The target was a bacterial antibiotic biosynthesis monooxygenase.

Target sequence: MFCMIAVIFSSTRTPEDDAGYAAMAERMDDLARAQDGFVAVESVRDPATRRGITVSYWRDEASARAWRQVAEHLQAQTQGRERWYSEYSVTVAEVSRTHRFP

Starting nanobody, numbered sequentially along the chain: QVQLQESGGGLVQAGGSLRLSCAASGRTDIIYSVGWFRQAPGKEREFVAAIILRYGITKYVDSVKGRFTISRDNSKNTVYLEMNSLKPEDTAVYYCGASLDKRGPLDDLSSYDYWGQGTQVTVSS

Here is the predicted structure of the unmutated complex.
């Protein structure tokens, strides 16, 4: 039995290149949705603090790892990681339970 | 509101080719992605291919990779499924579905909000 995996990306944006970042973020969301093992993604950013959190959910560890390699490769090609973020973290977690309302 | 109309199905010999069309009308500006699914008699509807319209990002089920190509013509609001090297196991009713900016998987039926009526593809051996 495989546990669903949550990949949590937390970051603070620099003031640099908001339009380029928005385009990259949109492309990353589309690419994730096309990946094998993708389950769901949710992303929010606060313009006042420039903090953002993206949580993606994956069928298993292998699919989450494959996605991360794709995402890292794309960001390296654009050199966006150093331009766009003053700090970030990536947390990988096994999902034990989910409850939804309604 | 979105309406979808499939066309291009028919009877073809194994090894042959067909091109399916999914023409969209109504509020086509809100369509995020289009997917093709198929249902053989006695089986569940299964994913075939999908395309995200704005960047042309595609996904295919493994059994059709290299044989089927999904493409779009945004000026005609039409998505195509070019099917080559057809096999008897490709025989099914093919449906197109449209998703309105949802964040679900491209290969999940629940990701799609509107469906066409289906077009029959029959591949004889």
């Amino acid at each position: 039995m495989f546990c669903m995996i949550a990949v949590i990306f937390s970051s603070t944006r620099t003031p640099e290149d908001d339009a380029g970042y928005a385009a990259m973020a949109e492309r990353m969301d589309d690419l994730a949705r096309a990946q094998d093992g993708f389950v769901a993604v949710e992303s929010v950013r606060d313009p006042a603090t420039r903090r953002g959190i993206t949580v993606s959910y994956w069928r298993d560890e292998a699919s989450a790892r494959a996605w991360r390699q794709v995402a890292e490769h794309l960001q390296a090609q654009t050199q966006g990681r150093e331009r766009w973020y003053s700090e970030y973290s990536v947390t990988v977690a096994e999902v034990s339970r989910t409850h939804r309302f309604p | 509101q979105v309406q979808l109309q499939e066309s291009g199905g028919g009877l073809v010999q194994a090894g042959g080719s067909l091109r399916l069309s999914c023409a969209a009308s109504g509020r086509t500006d809100i369509i995020y992605s289009v997917g093709w699914f198929r249902q053989a008699p006695g089986k569940e509807r299964e994913f075939v291919a999908a395309i995200i319209l704005r960047y042309g990002i595609t996904k295919y089920v493994d059994s059709v990779k290299g044989r089927f190509t999904i493409s779009r013509d945004n000026s005609k609001n039409t998505v195509y499924l070019e099917m080559n090297s057809l096999k008897p196991e490709d025989t099914a009713v093919y449906y197109c579905g449209a998703s309105l900016d949802k964040r679900g998987p491209l290969d999940d039926l629940s990701s799609y909000d509107y469906w066409g009526q289906g077009t029959q593809v029959t591949v004889s051996s």

All structures and effects on binding described here came from computation, not from experiment.

## Variant 1: Leu106

L106H, in the binder's CDR3, scored far below the starting design, the first incumbent. Leu106 had rested against Arg33 and Ala34 on a target helix, whereas the histidine variant could not be placed reliably on the target. A rigid, polar ring was probably a poor substitute for an aliphatic side chain beside the alanine methyl group.

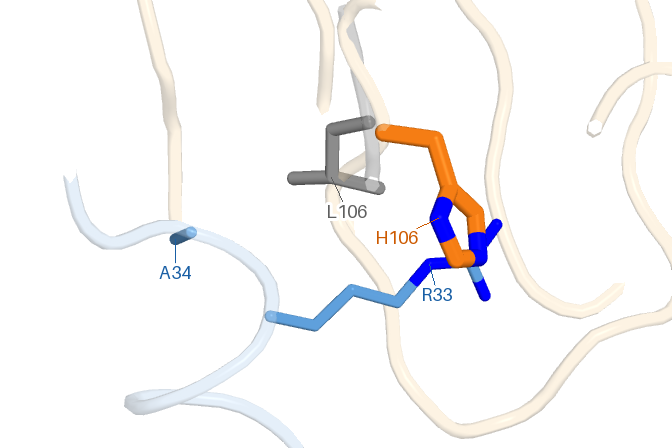
L106H overlaid on the earlier pose near Arg33 and Ala34, with the old side chain gray, the new one orange and target residues blue. Dashes in these pictures mark polar contacts in a single prediction; only those that persist from model to model count as bonds in the text.

## Variant 2: Arg103

The CDR3 substitution R103K was expected to enhance affinity, and the variant became the incumbent. Arg103 had only grazed the target's Arg33 and the stretch from Phe38 to Val41. Lysine kept the positive charge and brushed just Arg33 and Ala40. No new interaction accounted for the gain.

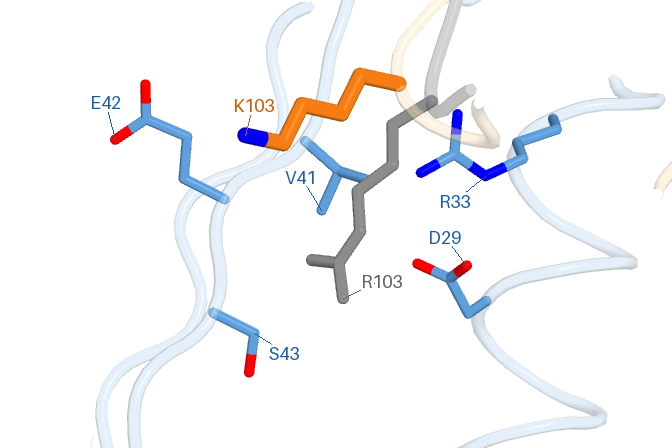
R103K with target residues Asp29, Arg33, Val41, Glu42 and Ser43.

## Variant 3: Ile57

With I57A in CDR2, the variant scored level with the incumbent and was not retained. Isoleucine had lain against the target's Asp30 and Leu31, while alanine reached only Asp30. Elsewhere, the binder's Arg54 settled against Asp30, and its Pro105 drew away from the target's Phe38. Most of the isoleucine side chain appeared dispensable.

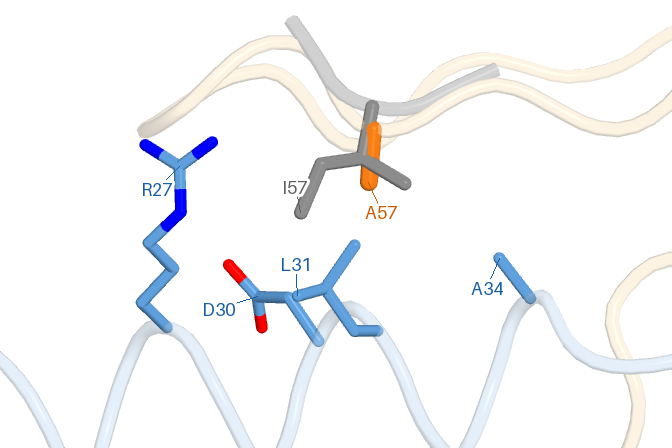
I57A with target residues Arg27, Asp30, Leu31 and Ala34.

## Variant 4: Pro105

P105R, in CDR3, scored above the incumbent and replaced it. Proline had packed against the target's Phe38 and Val39, which arginine touched only lightly. The binder also lost the packing of Tyr32 against Asp30 and Arg33, and of Leu106 against Arg33, while its Lys102 approached that like-charged target arginine. These changes did not explain the improvement, although removing proline may have freed the loop backbone.

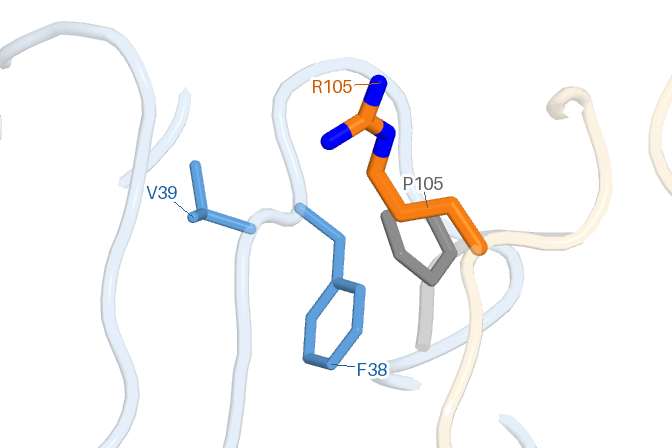
P105R with target residues Phe38 and Val39.

## Variant 5: Leu109

L109P left the predicted affinity essentially unchanged, so the incumbent stayed. Neither leucine nor proline made lasting contact with the target from this CDR3 position. The loop evidently tolerated proline's backbone restriction here.

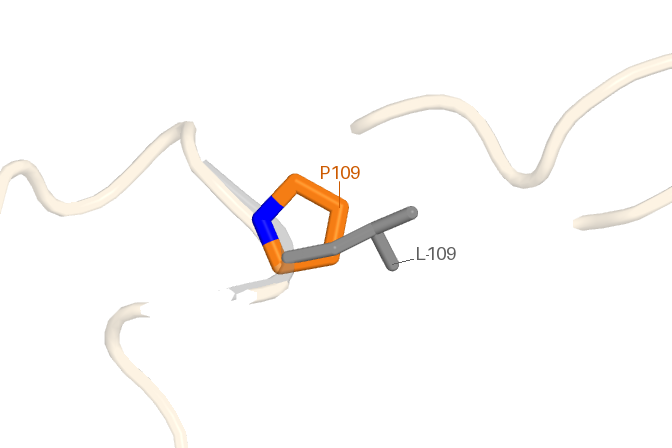
L109P, with no target residue near enough to be drawn.

## Variant 6: Tyr32, Ile52, Arg54 and Leu106

Together, Y32L, I52F, R54Q and L106Y were expected to reduce affinity sharply, and no dependable complex emerged. In the incumbent, Tyr32 of CDR1 had hydrogen-bonded to the target's Asp30, while in CDR2 Ile52 had packed against Asp30 and Arg54 had formed salt bridges with Glu26 and Asp30. Glutamine could not supply that charge, and aromatic rings might have crowded both the Ile52 site and the Leu106 site at the target's Ala34. The individual effects could not be separated.

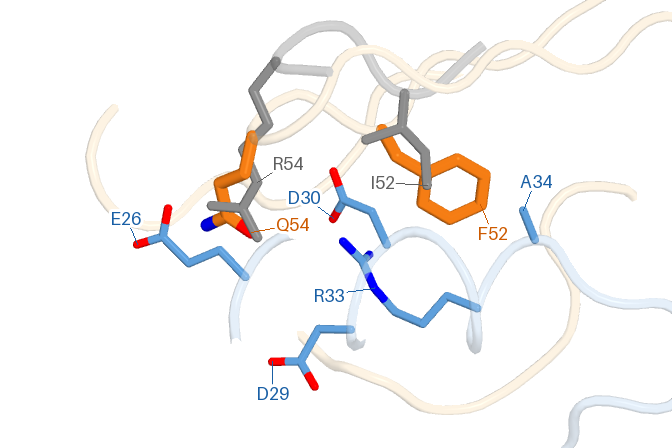
R54Q and I52F with target residues Glu26, Asp29, Asp30, Arg33 and Ala34.

## Variant 7: Tyr32, Arg54, Tyr55 and Ile57

The variant carrying Y32Q, R54N, Y55N and I57V scored far below the incumbent. Its position on the target was uncertain. The binder's Tyr55, in CDR2, had hydrogen-bonded to Glu26 and lain against Glu26 and Arg27, next to the Arg54 salt bridges. Short, neutral asparagines probably offered this charged helix too little reach and no complementary charge, but the other two substitutions could also have contributed.

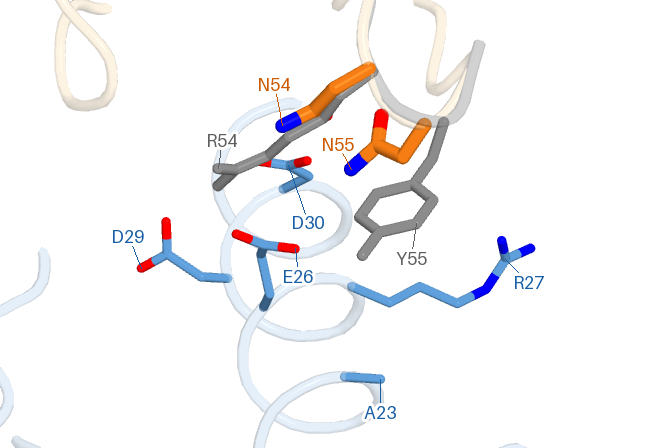
Y55N and R54N overlaid on the earlier pose near target residues Ala23, Glu26, Arg27, Asp29 and Asp30.

## Variant 8: Tyr32, Arg54, Lys59 and Leu106

A large drop in affinity was predicted for Y32D, R54A, K59Y and L106F, which together yielded no credible binding mode. The binder's Lys59, in CDR2, had packed against Ala34 and donated a hydrogen bond to the Gln35 backbone. The variant put aromatic rings at both positions flanking the target's Ala34, removed the Arg54 charge and introduced an acid near the target's Asp30. Any of these might have been harmful.

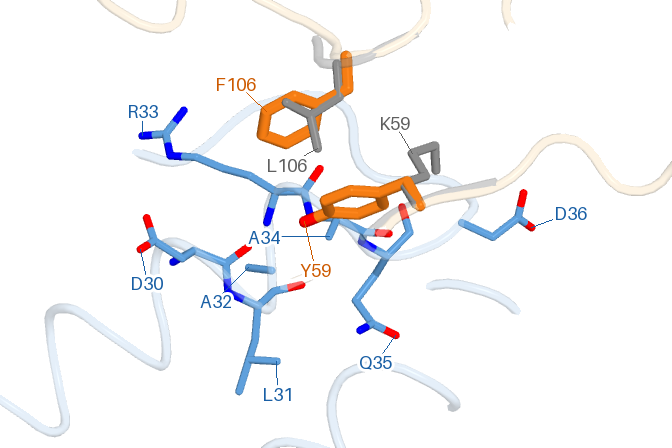
K59Y and L106F overlaid on the earlier pose near target residues Asp30 through Asp36.

## Variant 9: Tyr32, Ile52, Ile57 and Arg105

Combining Y32F, I52V, I57T and R105K gave a variant that scored far below the incumbent and had no well-defined placement. Phenylalanine lacked the hydroxyl that had bonded to the target's Asp30, valine shortened another contact with Asp30, and threonine brought polarity toward Leu31. Lysine preserved the charge at 105. Modest changes may have added up, though none was isolated.

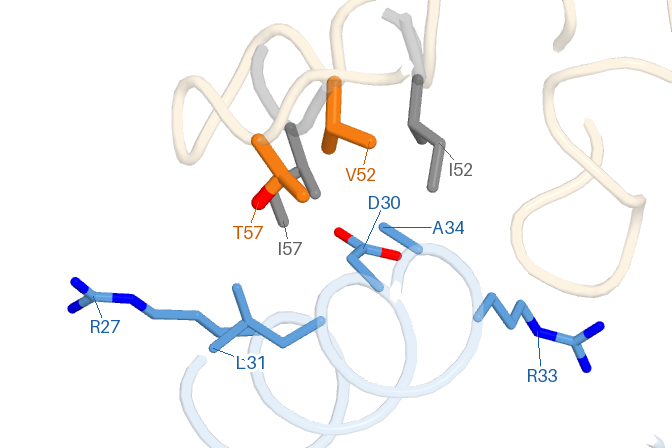
I57T and I52V with target residues Arg27, Asp30, Leu31, Arg33 and Ala34.

## Variant 10: Tyr32, Arg54, Ile57 and Arg105

Y32D, R54K, I57A and R105T were jointly expected to reduce affinity. The binder's new Asp32 formed a salt bridge with the target's Arg33 but sat close to the like-charged Asp30. Lys54 paired with Glu26 alone, where arginine had also engaged Asp30. Ala57 lost contact with Leu31, and Thr105 merely grazed Val39.

The binder's Lys59 also lost its hydrogen bond, and its Lys102 lost a salt bridge to Asp29. New contacts with Arg33 from the binder's Ile52 and Gly104 did not compensate. Poorer charge matching was a plausible cause, though no single substitution could be blamed.

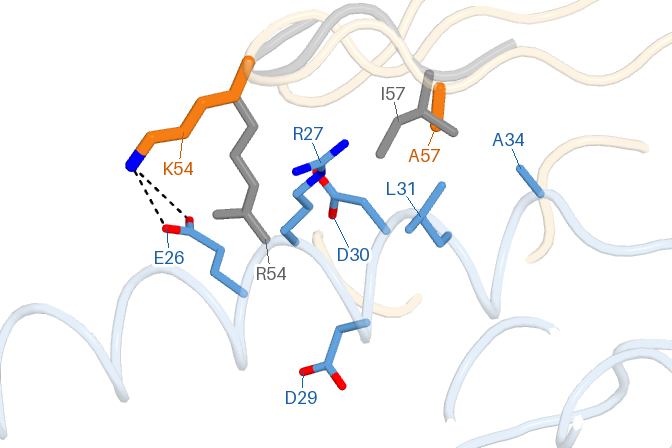
R54K and I57A with target residues Glu26, Arg27, Asp29, Asp30, Leu31 and Ala34.

## Variant 11: Ser33

S33A, in CDR1, scored below the incumbent. Neither side chain touched the target consistently, and the only contact change, the binder's Lys102 moving away from the target's Arg33, did not explain the loss. The serine hydroxyl may have helped organize the binder's own loops.

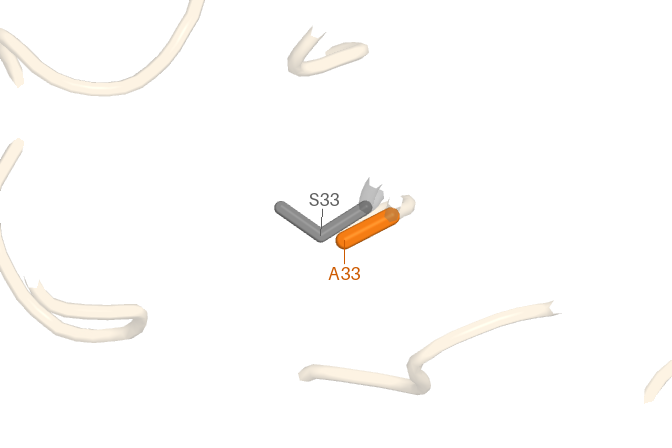
S33A, with no target residue within drawing range.

## Variant 12: Ile57

The substitution I57L was expected to reduce affinity greatly. Isoleucine's contacts with the target's Asp30 and Leu31 gave way to a complex that could not be modelled with confidence. Because alanine had been tolerated, lost packing was an unlikely cause. Leucine branches one carbon farther from the backbone and may have placed bulk where there was little room.

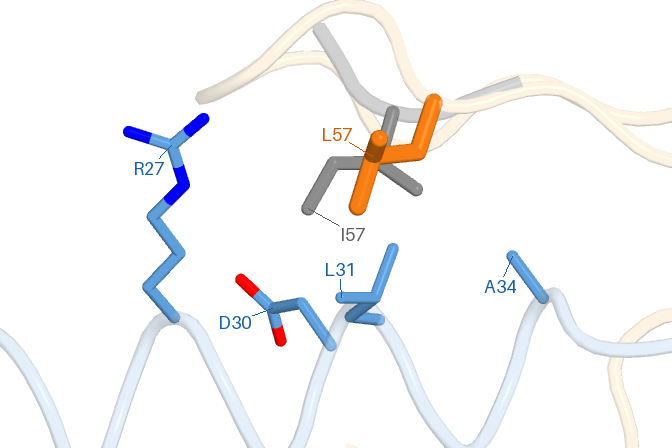
I57L with target residues Arg27, Asp30, Leu31 and Ala34.

## Variant 13: Tyr55

Y55H scored below the incumbent. Tyrosine had hydrogen-bonded to the target's Glu26 and packed against Glu26 and Arg27. The shorter histidine kept Arg27 but shifted both its remaining packing and its hydrogen bond to Asp30. Added packing by the binder's Tyr32 and Arg105 did not make up the difference, suggesting that the bond to Glu26 mattered.

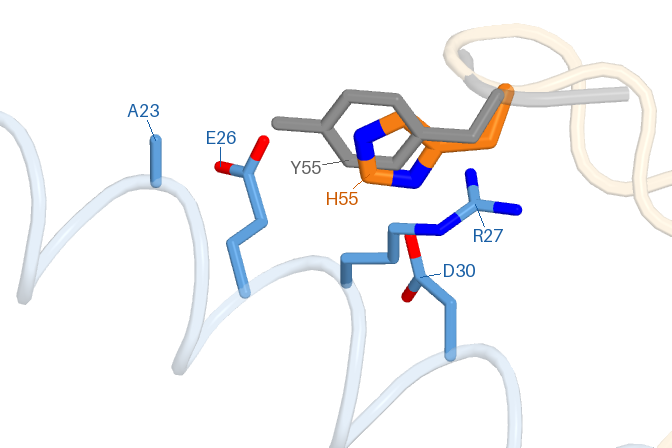
Y55H with target residues Ala23, Glu26, Arg27 and Asp30.

## Variant 14: Ile52, Tyr55, Ile57 and Leu106

The set I52L, Y55S, I57L and L106V scored far below the incumbent, without a trustworthy docked structure. Serine removed the ring that had covered the target's Glu26 and Arg27, and the other substitutions reshaped aliphatic contacts at Asp30, Leu31 and Ala34. Since I57L alone had caused a large loss, little could be learned about its companions.

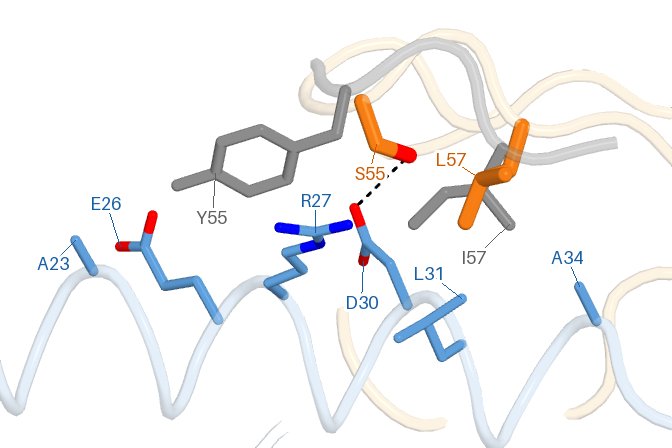
Y55S and I57L with target residues Ala23, Glu26, Arg27, Asp30, Leu31 and Ala34.

## Variant 15: Ile57

For I57W, the expected affinity fell steeply, and no reliable arrangement of the two proteins was found. The indole ring was probably too large for the space isoleucine had occupied against the target's Asp30 and Leu31. Along with the alanine and leucine results, this suggested a site limited by size and shape.

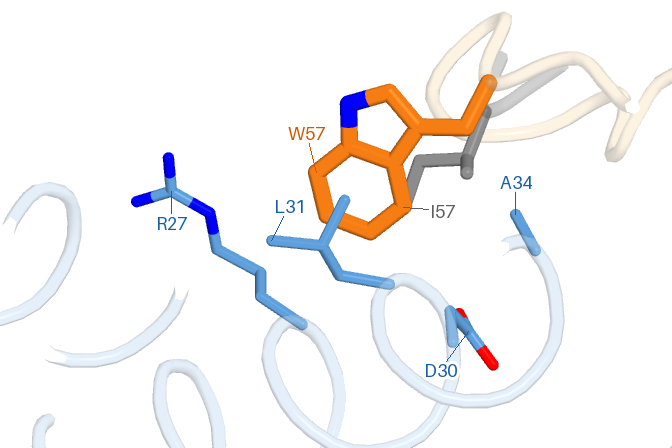
I57W with target residues Arg27, Asp30, Leu31 and Ala34.

## Variant 16: Lys59

K59F scored far below the incumbent and left the binding mode unresolved. Lysine had laid its flexible chain against the target's Ala34 and reached the Gln35 backbone with its amino group. A rigid, uncharged ring was probably ill suited to this polar spot at the end of the helix.

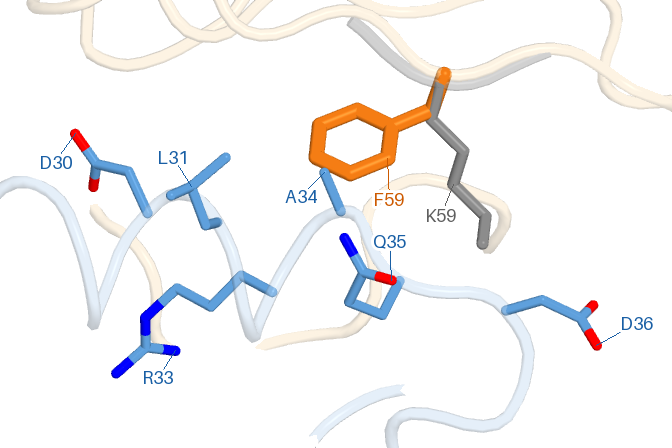
K59F overlaid on the earlier pose near target residues Asp30, Leu31 and Arg33 through Asp36.

## Variant 17: Ile57, Thr58, Arg105 and Leu109

I57A, T58A, R105W and L109P together were expected to enhance affinity, and all four passed into the new incumbent. Where arginine had only skimmed the surface, Trp105 packed against the target's Phe38 and hydrogen-bonded to the Val39 backbone. Ala57 maintained contact with Asp30 and Leu31, Ala58 brushed Ala34 as threonine had, and Pro109 made no steady contact. The hydrogen bonds from the binder's Tyr32 and Lys59 disappeared.

Tryptophan, with its broad ring and hydrogen-bond donor, was the likeliest source of the gain, since I57A and L109P had each been neutral alone. Neither R105W nor T58A was tested separately, however.

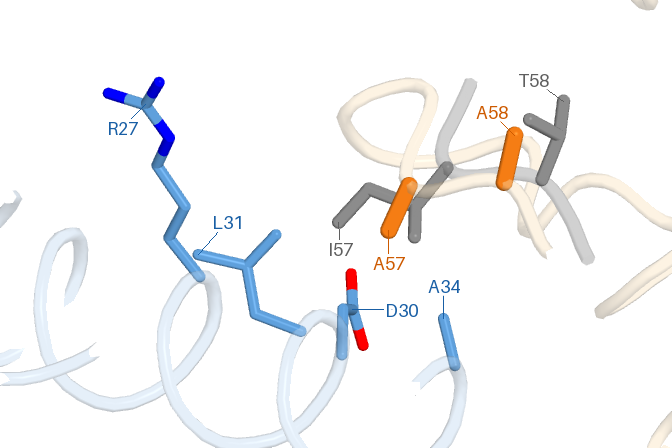
I57A and T58A with target residues Arg27, Asp30, Leu31 and Ala34.

## Variant 18: Ile52

I52P scored far below the new incumbent. Isoleucine had rested against the target's Asp30, but the proline variant had no convincing fit to the target. Besides shortening the side chain, proline removed a backbone NH and may have distorted CDR2, which carried Arg54 and Tyr55.

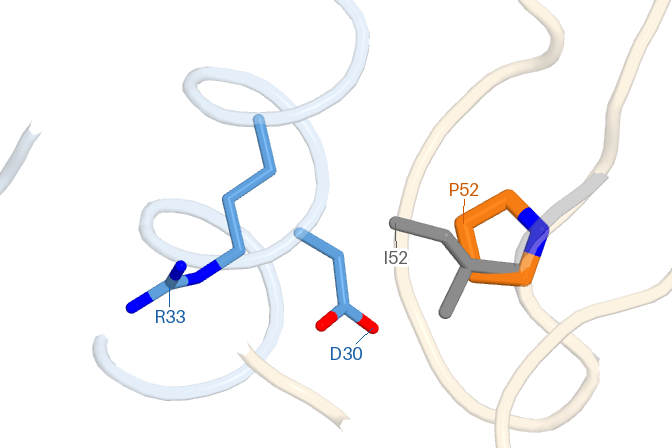
I52P overlaid on the earlier pose near target residues Asp30 and Arg33.

## Variant 19: Tyr55

In the new background, Y55H was expected to reduce affinity, as it had before. Histidine this time preserved the packing against the target's Glu26 and Arg27, yet again hydrogen-bonded to Asp30 instead of Glu26. Extra contacts with Asp30 from the binder's Tyr32 and Arg54 did not offset this. Both histidine variants had lost the bond to Glu26, strengthening the inference that tyrosine's reach was useful.

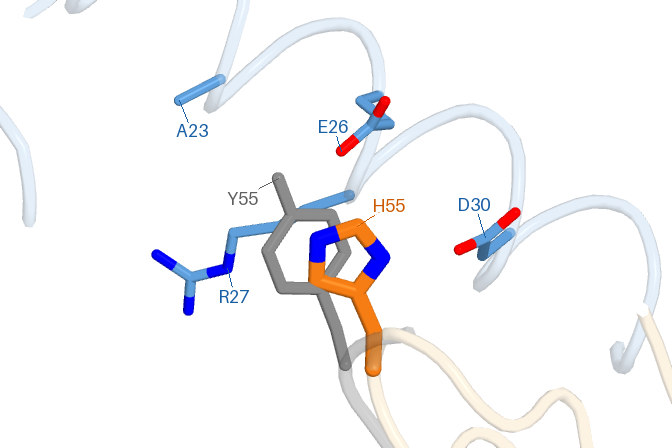
Y55H in the new background with target residues Ala23, Glu26, Arg27 and Asp30.

## The final design and the target's preferences

Variant 17 was the best overall, scoring far above the starting design with a confidently predicted interface. It differed from the start by I57A, T58A, R103K, P105W and L109P.

Final sequence: QVQLQESGGGLVQAGGSLRLSCAASGRTDIIYSVGWFRQAPGKEREFVAAIILRYGAAKYVDSVKGRFTISRDNSKNTVYLEMNSLKPEDTAVYYCGASLDKKGWLDDPSSYDYWGQGTQVTVSS

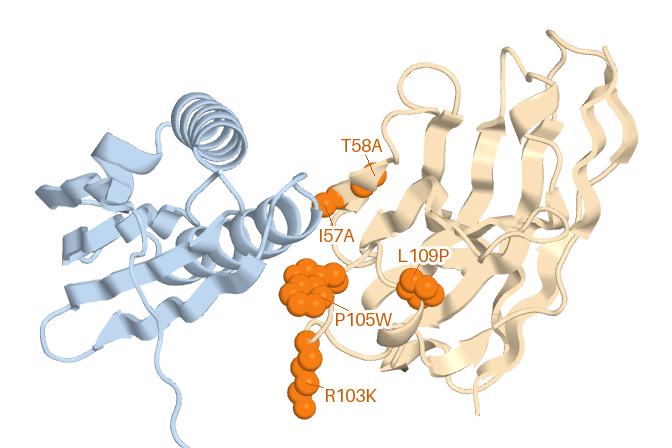
The final complex, with the target pale blue, the binder pale orange and side chains that differ from the start shown as orange spheres.

The predictions favored a binder that met the acidic face of the target helix with positive charge and long hydrogen-bond donors: Arg54 for Glu26 and Asp30, Tyr55 for Glu26, and Lys102 for Asp29. Arg54 was changed only in combinations and Lys102 never, so their importance was inferred mainly from contacts. Close packing came from the binder's Ile52 against Asp30, alanine or isoleucine at 57 against Asp30 and Leu31, and Lys59 and Leu106 against Ala34. In CDR3, lysine was preferred to arginine at 103, and the best design set Trp105 against the target's Phe38 and Val39.

The substitutions to avoid, by these predictions, were leucine or tryptophan at binder position 57, proline at 52, histidine at 55 or 106, phenylalanine at 59 and alanine at 33. Every variant that changed several of the binder's residues 32, 52, 54, 55 and 106 at once also scored below its incumbent.